# Computed mutations at an antibody interface with a cupin domain protein

## Target, site and starting antibody

The target is a cupin domain-containing protein from Colwelliaceae, and the sequence used may be one domain of a longer protein. Cupins are compact proteins built around a β-barrel. The binder is an antibody Fv, with one heavy and one light variable domain.

Target sequence: MSAIRLAPGASIADHIRYEEEVVFVHQGTLIMTVDGQQVELTKGDNFSTPINAVRSFSNHGEQDAMAYITRRTNSPKKPSFI

Starting antibody, heavy then light: VH: EVQLVESGGGLVQPGGSLRLSCAASEFTVGLYRMSWVRQAPGKGLEWVSVIRINGNTIYADSVKGRFTISRDNSKNTLYLQMNSLRAEDTGVYYCARELNTSFRYWGQGTLVTVSS VL: DIQMTQSPSSLSASVGDRVTITCQASQDIEDFLNWYQQKPGKAPKLLIFDTDKPRTGVPSRFSASGSGTDFTFTISSLQPEDIATYYCHQGWITPGTFGQGTRLEIK

Computed backbone of the complex, before any changes:
Amino acid sequence: MSAIRLAPGASIADHIRYEEEVVFVHQGTLIMTVDGQQVELTKGDNFSTPINAVRSFSNHGEQDAMAYITRRTNSPKKPSFI
Amino acid sequence: EVQLVESGGGLVQPGGSLRLSCAASEFTVGLYRMSWVRQAPGKGLEWVSVIRINGNTIYADSVKGRFTISRDNSKNTLYLQMNSLRAEDTGVYYCARELNTSFRYWGQGTLVTVSS
Amino acid sequence: DIQMTQSPSSLSASVGDRVTITCQASQDIEDFLNWYQQKPGKAPKLLIFDTDKPRTGVPSRFSASGSGTDFTFTISSLQPEDIATYYCHQGWITPGTFGQGTRLEIK
Repeated sequence: MSAIRLAPGASIADHIRYEEEVVFVHQGTLIMTVDGQQVELTKGDNFSTPINAVRSFSNHGEQDAMAYITRRTNSPKKPSFI
Repeated sequence: EVQLVESGGGLVQPGGSLRLSCAASEFTVGLYRMSWVRQAPGKGLEWVSVIRINGNTIYADSVKGRFTISRDNSKNTLYLQMNSLRAEDTGVYYCARELNTSFRYWGQGTLVTVSS
Repeated sequence: DIQMTQSPSSLSASVGDRVTITCQASQDIEDFLNWYQQKPGKAPKLLIFDTDKPRTGVPSRFSASGSGTDFTFTISSLQPEDIATYYCHQGWITPGTFGQGTRLEIK
């Protein structure tokens, strides 16, 4: 399990993962873009992304956005940034 | 071998404009994330802007609204249009080719001096 | 922005010495940490990417390790040509950020 923390205005750029991921937001508002589709996640929300989808994360809010990420594997591959 | 050659630096007054170019060889600029990174005299490195493979652009807060990164794939060249220049923009500007968040290739840099 | 703090800011060492530079991130950057060497008057040069992966052609005396927030760069036996400023850099969170640099000199 990994964690991300995005300050206001921060982002993780478009990248591809080679495993299914589930994102669980526990603070703030996290914007995900998945294959061009934008999804807004807030506290208590979760979202599953398929393998090979292009995804990015951003925080347009005024507080930190914090989420846990789980991947369907014991050995995740390095992502490929676009 | 991969080469990146910056040009277009010079002395300019505050409020002025300058256009930097980065000519690339041995690869196609549109197939990589391309960035500008600058370094003020005697200071550290500061990322300025990136253009992604899909053409999307991102800017450091310090230059947002004043600088524009672009590329011309037919000329295999990356550009940085710098408007409303300030003294704190003074420095050496490098273009760099990125792979998975690391800057694998760098040009030699071009000096921009913003002074009255 | 992610703050990257290098230690020390400068150091002097003798040829043959083991040199260690540390880099601390203000939050977890996983393993997206890179090390660059910049010789005086030259552009930076990537030595190590993804925390501990040496770029092809980098001498074996250069190594690095770490994870999360704490990262280390080591020169096992300092050579005269290693005079440079060394930078760490995180690429996980945009905007990507560099450490302030470590200036390395020969005694």

Residues are numbered sequentially along each chain. Binder residues are always labelled heavy or light; target residues are labelled as the target's.

The site joins two strands of the target (Ser2 to Leu6 and Ala10 to Ile12), the adjoining loop residues Ala13, Asp14 and Arg17, nearby Val54, and the C-terminal tail from Lys78 to Ile82. It offers greasy side chains, exposed backbone and a few charges. In the starting model, the heavy chain mostly covers the tail, while the light chain spans both the strands and the tail.

Structures and effects alike are computed, by comparing how a prediction model rates each interface; nothing here is measured. Each design is compared with the reference, the best design so far.

## Light Ile93Pro

Light Ile93 lies in CDR-L3, where it packs against the target's Leu6 and Ile12. The mutation replaces its flexible, branched side chain with the rigid ring of proline.

This design is less likely to bind, by the model, and the reference is unchanged. No reliable placement is predicted for the variant, so its contacts cannot be read. Proline probably fills the greasy pocket less well and may also restrain the loop.

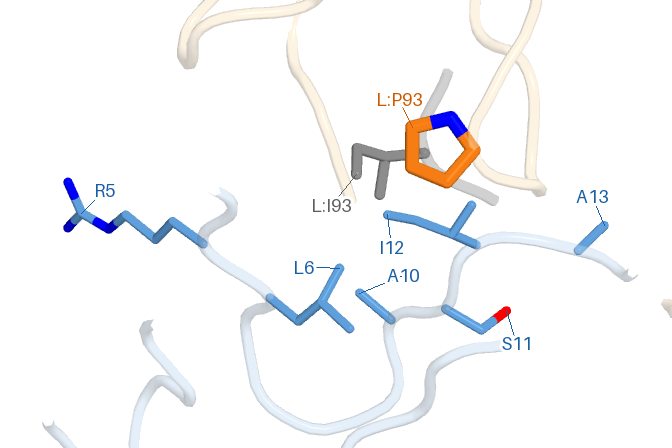
Light Ile93Pro laid onto the earlier pose, with the old side chain gray, the new one orange and target residues Arg5, Leu6, Ala10, Ser11, Ile12 and Ala13 blue. Dashes in these pictures mark polar contacts in a single prediction; the discussion ignores those that don't recur across predictions.

## Heavy Asn54Arg

Heavy Asn54, in CDR-H2, only grazes the target's Asp14. The mutation exchanges a neutral, polar side chain for a long, positively charged one.

It is predicted to boost binding, and the design becomes the reference. Heavy Arg54 now forms a salt bridge with the target's Asp14. Opposite charges are the likely reason for the gain.

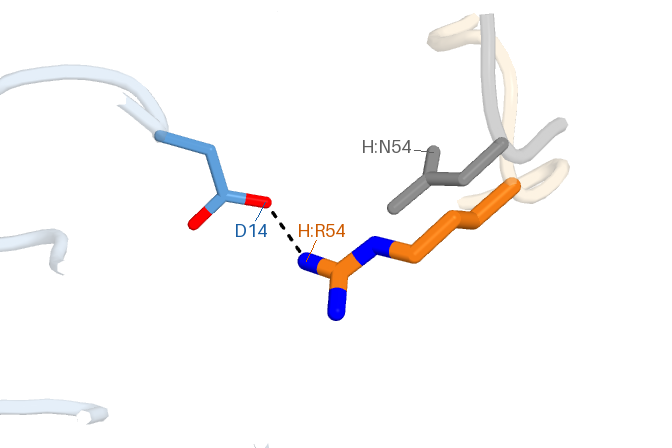
Heavy Asn54Arg beside target residue Asp14.

## Heavy Ile58Leu with light Gln27Glu, Asp50Gln and Thr94Gln

Heavy Ile58, in CDR-H2, has no steady target contact. On the light chain, the side chain of Gln27 (CDR-L1) hydrogen-bonds to the backbone of the target's Arg5, Asp50 (CDR-L2) packs against Lys78 and forms a salt bridge with it, and Thr94 (CDR-L3) pairs backbone to backbone with Ser11.

Together, the four mutations are predicted to diminish binding greatly, so the reference stays. The model no longer places the antibody reliably. Losing the negative charge of light Asp50 opposite Lys78 may contribute, but the shares of the four cannot be separated.

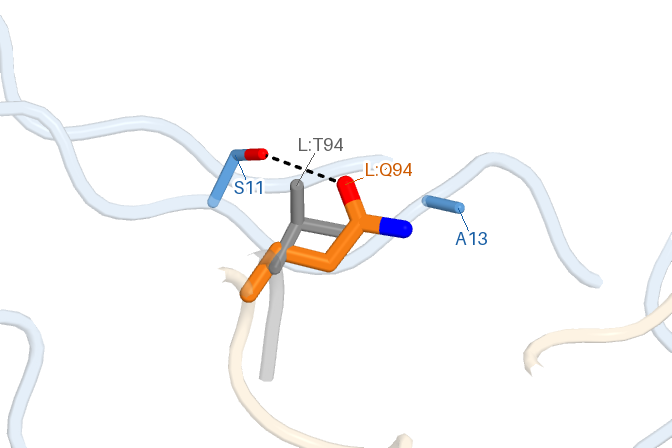
Light Thr94Gln, one of the four mutations, near target residues Ser11 and Ala13.

## Light Gln27Asn

This design alters light Gln27 alone, again starting from the side-chain hydrogen bond to the backbone of the target's Arg5. Asparagine carries the same amide group on a shorter side chain.

By the model, the antibody is less likely to bind with this mutation, and the reference is retained. The new contacts are uncertain because no dependable pose emerges. A plausible reason is reach: the shorter side chain may not span the distance to Arg5.

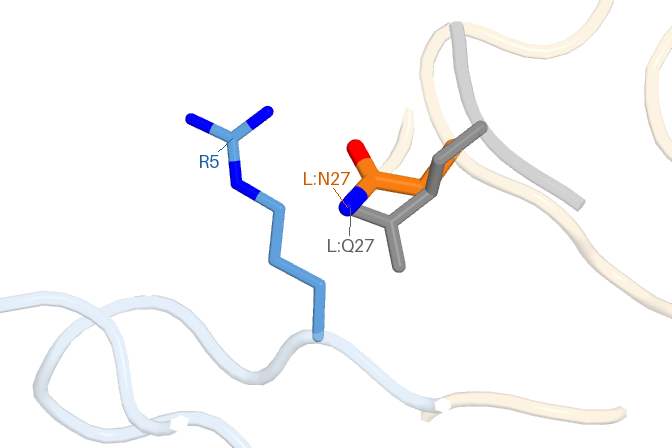
Light Gln27Asn near target residue Arg5.

## Light Thr94Glu

Light Thr94 holds the target's Ser11 through a backbone-to-backbone hydrogen bond. Glutamate brings a longer, negatively charged side chain to the same place in CDR-L3.

The mutation is predicted to be helpful, and the design is the new reference. The backbone pairing remains, while the side chain of light Glu94 adds a hydrogen bond to Ser11 and packs against Ala13. Elsewhere, heavy Asn100 gains a hydrogen bond to the backbone of Pro79. The longer polar side chain probably helps by reaching Ser11.

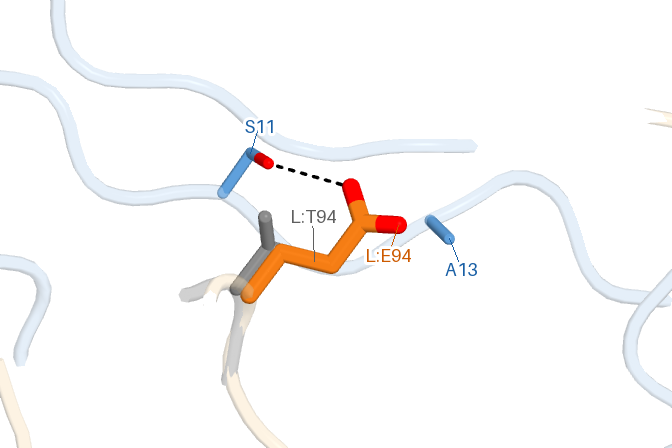
Light Thr94Glu near target residues Ser11 and Ala13.

## Heavy Leu31Asp, Arg52Tyr, Asn56Lys and Asn100Asp

Heavy Leu31 (CDR-H1) has no steady target contact. In CDR-H2, heavy Arg52 packs against the target's Ala13 and heavy Asn56 grazes Asp14. In CDR-H3, the side chain of heavy Asn100 hydrogen-bonds to the backbone of Pro79 and Phe81 and also packs against Phe81.

As a set, these mutations make the design more likely to bind, by the model, and it becomes the reference. Heavy Tyr52 still packs against Ala13, and heavy Asp100 keeps only the hydrogen bond to the backbone of Phe81. Heavy Asp31 and Lys56 make no steady contact, and a salt bridge between light Glu30 and the target's Arg17 disappears. The listed contacts do not explain the gain, nor can it be assigned to one mutation.

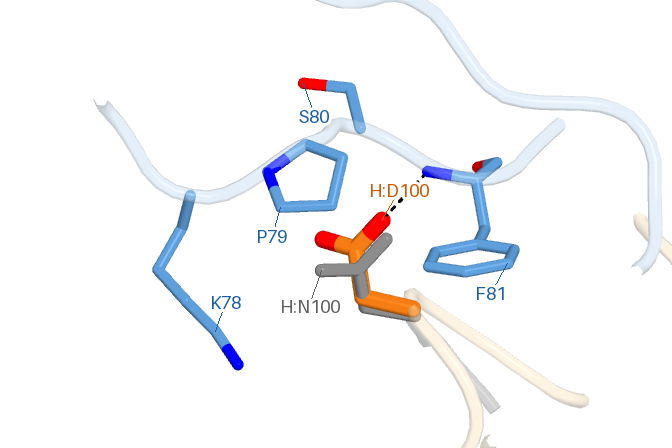
Heavy Asn100Asp, one of the four mutations, near target residues Lys78, Pro79, Ser80 and Phe81.

## Heavy Arg33Lys with light Glu30Arg and Glu94Tyr

Heavy Arg33, in CDR-H1, packs against the target's Phe81 and Ile82. Light Glu30 (CDR-L1) lightly touches Ser2 and Arg17. Light Glu94 pairs with Ser11 through both backbone and side chain, and packs against Ala13.

The combination is predicted to harm binding severely; the reference does not change. No trustworthy pose is available to show new contacts. Light Glu30Arg may add repulsion by bringing a positive charge towards the target's Arg17, though the design does not isolate that effect.

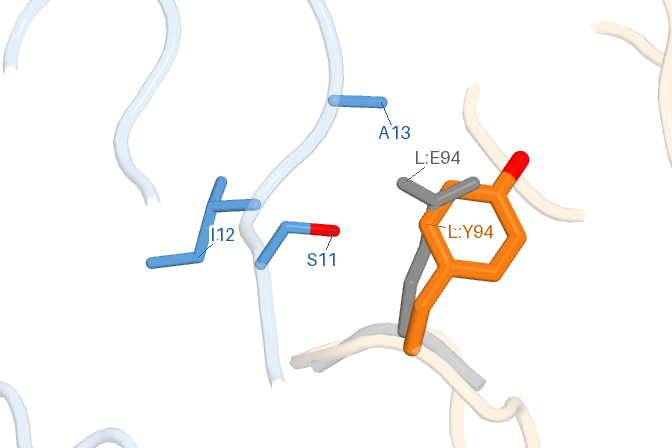
Light Glu94Tyr, one of the three mutations, laid onto the earlier pose near target residues Ser11, Ile12 and Ala13.

## Heavy Arg33Phe with light Phe32Glu, Ile93Phe and Glu94Thr

Here heavy Arg33 again starts from its packing against Phe81 and Ile82. Light Phe32 (CDR-L1) covers the target's Lys78, Pro79 and Phe81, light Ile93 fills the space by Leu6 and Ile12, and light Glu94 holds Ser11 and Ala13.

Binding is predicted to fall sharply, and the reference remains in place. The modelled placement is too uncertain to assign new contacts. Light Phe32Glu may be costly because it sets a charge against greasy Pro79 and Phe81, but any of the four could share the blame.

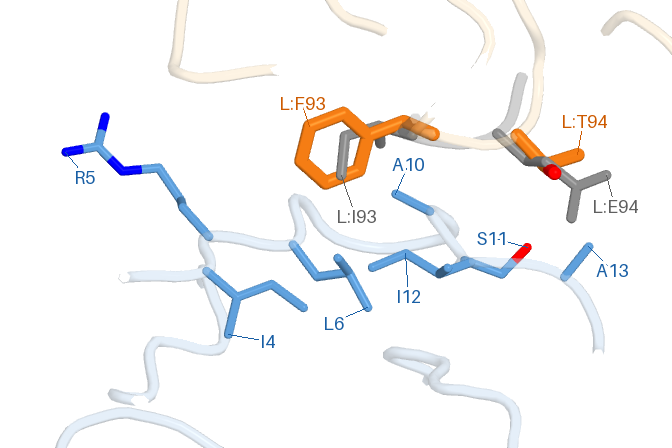
Light Ile93Phe and Glu94Thr near target residues Ile4, Arg5, Leu6, Ala10, Ser11, Ile12 and Ala13.

## Heavy Arg54Asn with light Phe32Tyr and Glu94Gln

In the current reference model, heavy Arg54 has no steady target contact; its salt bridge with Asp14 is not always present. Light Phe32 packs against Lys78, Pro79 and Phe81, and light Glu94 makes its two hydrogen bonds to Ser11 while packing against Ala13.

Taken together, the mutations are predicted to be harmless, with no clear gain, so the reference is kept. Heavy Asn54 grazes Asp14, light Tyr32 still packs against Pro79 and Phe81, and light Gln94 retains only the backbone pairing with Ser11. Tyrosine is also aromatic, which may preserve the packing at light position 32. Small effects could cancel within the set.

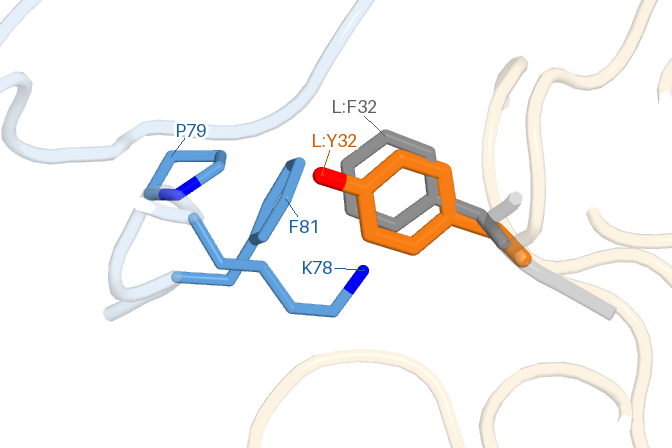
Light Phe32Tyr, one of the three mutations, near target residues Lys78, Pro79 and Phe81.

## Heavy Ile58Val

Heavy Ile58, in CDR-H2, makes no steady contact with the target. Valine is similar in character and slightly smaller.

The model sees essentially no change in binding, and the reference stays as it is. Heavy Val58 also lacks a steady target contact. A small change between two greasy side chains away from the target would be expected to matter little.

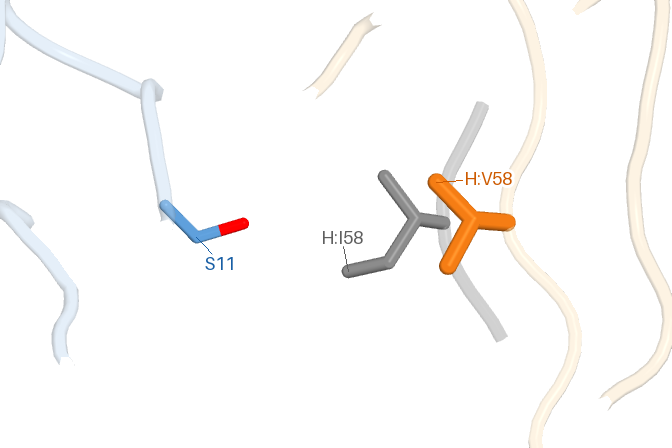
Heavy Ile58Val, with target residue Ser11 drawn.

## Heavy Arg33Leu and Tyr52Phe with light Phe32Trp and Glu94Lys

Heavy Arg33 packs against the target's Phe81 and Ile82, and heavy Tyr52 against Ala13. Light Phe32 covers Lys78, Pro79 and Phe81, while light Glu94 binds Ser11 through backbone and side chain and packs against Ala13.

This design is predicted to bind less well, leaving the reference unchanged. Heavy Leu33 only grazes Ala13 and Ile82, whereas heavy Phe52 and light Trp32 keep the earlier packing. Light Lys94 retains only its backbone bond to Ser11. Heavy Arg54 regains its salt bridge with Asp14, but light Asp50 loses the one with Lys78. The weaker contacts at heavy 33 and light 94 may contribute, without either being isolated.

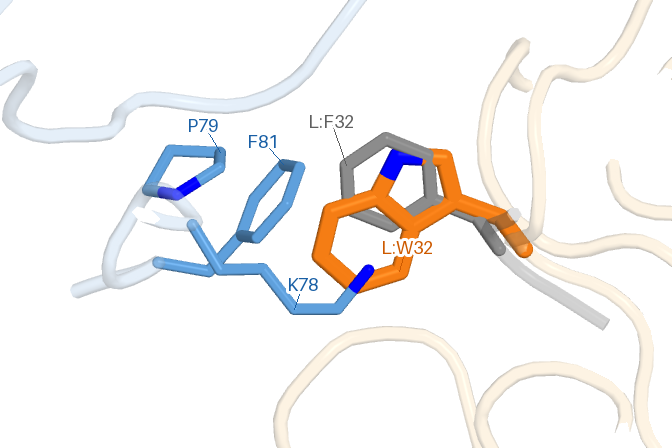
Light Phe32Trp, one of the four mutations, near target residues Lys78, Pro79 and Phe81.

## Light Ile93Ala

Light Ile93 is changed alone, from its position against the target's Leu6 and Ile12. Alanine is still nonpolar but much smaller.

A large loss of binding is predicted, and the reference holds. The model offers no dependable pose for the variant. The likely reason is lost greasy surface, since alanine cannot fill the space that isoleucine occupies.

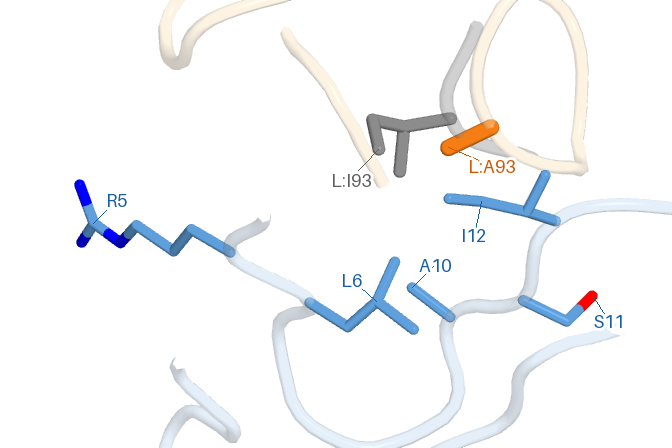
Light Ile93Ala near target residues Arg5, Leu6, Ala10, Ser11 and Ile12.

## Heavy Tyr52Ile

Heavy Tyr52 packs against the target's Ala13 from CDR-H2. Isoleucine replaces its aromatic ring with a smaller, branched greasy side chain.

The mutation is predicted to be harmless, neither helping nor hurting noticeably, and the reference is retained. Heavy Ile52 gives up the packing on Ala13 and lightly touches Asp14 and Ile82. The contact with small Ala13 is probably worth little by itself.

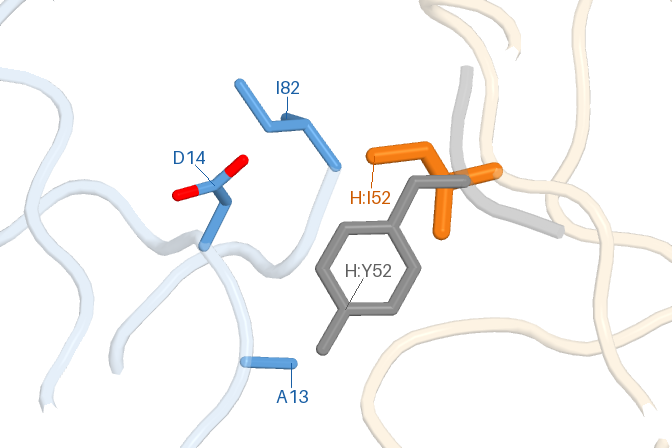
Heavy Tyr52Ile near target residues Ala13, Asp14 and Ile82.

## Heavy Asp100Tyr

The side chain of heavy Asp100, in CDR-H3, hydrogen-bonds to the backbone of the target's Phe81. Tyrosine is much larger, aromatic and uncharged.

By the model, this design is far less likely to bind, and the reference stands. Heavy Tyr100 merely grazes Phe81 and loses the hydrogen bond. The salt bridge between light Glu30 and the target's Arg17 returns, yet does not make up the difference. Tyrosine's bulk probably suits this spot poorly.

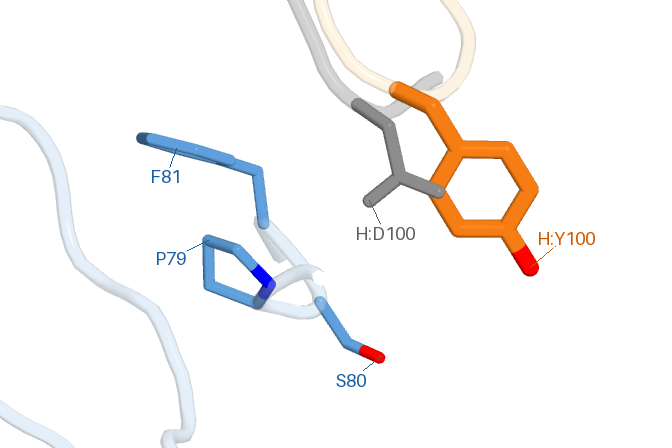
Heavy Asp100Tyr near target residues Pro79, Ser80 and Phe81.

## Heavy Leu99Lys and Arg104Glu with light Asp52Thr

Heavy Leu99 and Arg104 belong to CDR-H3, and light Asp52 to CDR-L2. None has a steady target contact. The mutations change the charge at all three positions.

The set is predicted to boost binding, and this design becomes the reference. Heavy Lys99, heavy Glu104 and light Thr52 still make no steady contact with the target, so the contacts do not explain the gain, and no single mutation can be credited.

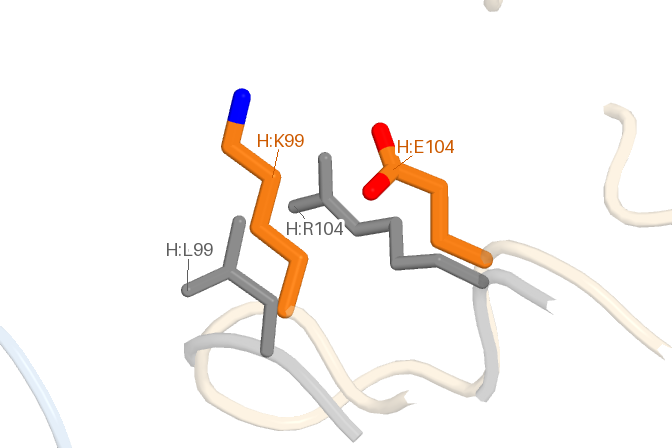
Heavy Leu99Lys and Arg104Glu, with no target residue close enough to be drawn.

## The best design and what the target favors

The last design is the best overall, and is predicted to bind far better than the starting antibody.

Final antibody, heavy then light: VH: EVQLVESGGGLVQPGGSLRLSCAASEFTVGDYRMSWVRQAPGKGLEWVSVIYIRGKTIYADSVKGRFTISRDNSKNTLYLQMNSLRAEDTGVYYCAREKDTSFEYWGQGTLVTVSS VL: DIQMTQSPSSLSASVGDRVTITCQASQDIEDFLNWYQQKPGKAPKLLIFDTTKPRTGVPSRFSASGSGTDFTFTISSLQPEDIATYYCHQGWIEPGTFGQGTRLEIK

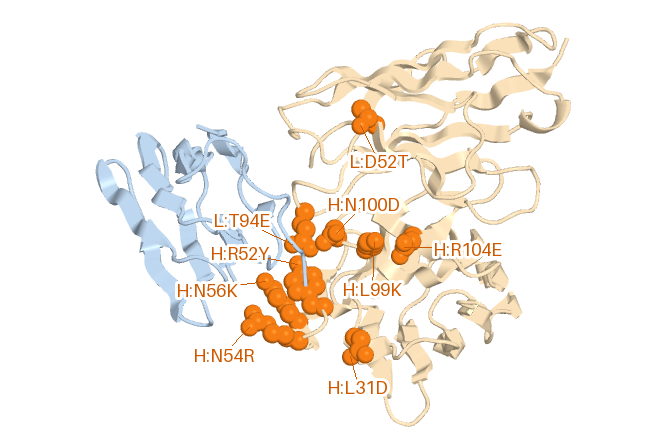
The whole final complex, with the target pale blue, the antibody pale orange and the side chains that differ from the start shown as orange spheres.

The predictions favor a binder that fills the target's greasy patches and meets its exposed backbone with well-placed polar groups. The clearest requirement is at light 93, where isoleucine packs against Leu6 and Ile12: alanine and proline each fail alone, and phenylalanine appears only in a failing set. Light 32 seems to want an aromatic side chain against Pro79 and Phe81. Tyrosine is tolerated within a neutral set, while glutamate is best avoided, though it was tested only in company.

For the backbone, light Gln27 suits Arg5, and shortening it to asparagine is predicted to hurt. At heavy 100, a compact polar side chain can reach the backbone of Phe81; tyrosine is strongly disfavored. At light 94, glutamate improves on threonine by reaching Ser11, although glutamine is tolerated in a neutral set.

Charge matters too. Heavy Arg54 can pair with Asp14, but that contact comes and goes, and asparagine is tolerated in combination. Negative light Asp31 and Asp50 suit Lys78; Asp31 is never varied, and Asp50 only within a failing set. Keeping heavy Arg33 by the tail is prudent, since lysine, phenylalanine and leucine all occur in weaker designs, but none is tested alone. Heavy 52 and 58 are more forgiving. Finally, the gains from mutations without steady target contacts are a reminder that contacts alone do not account for every prediction.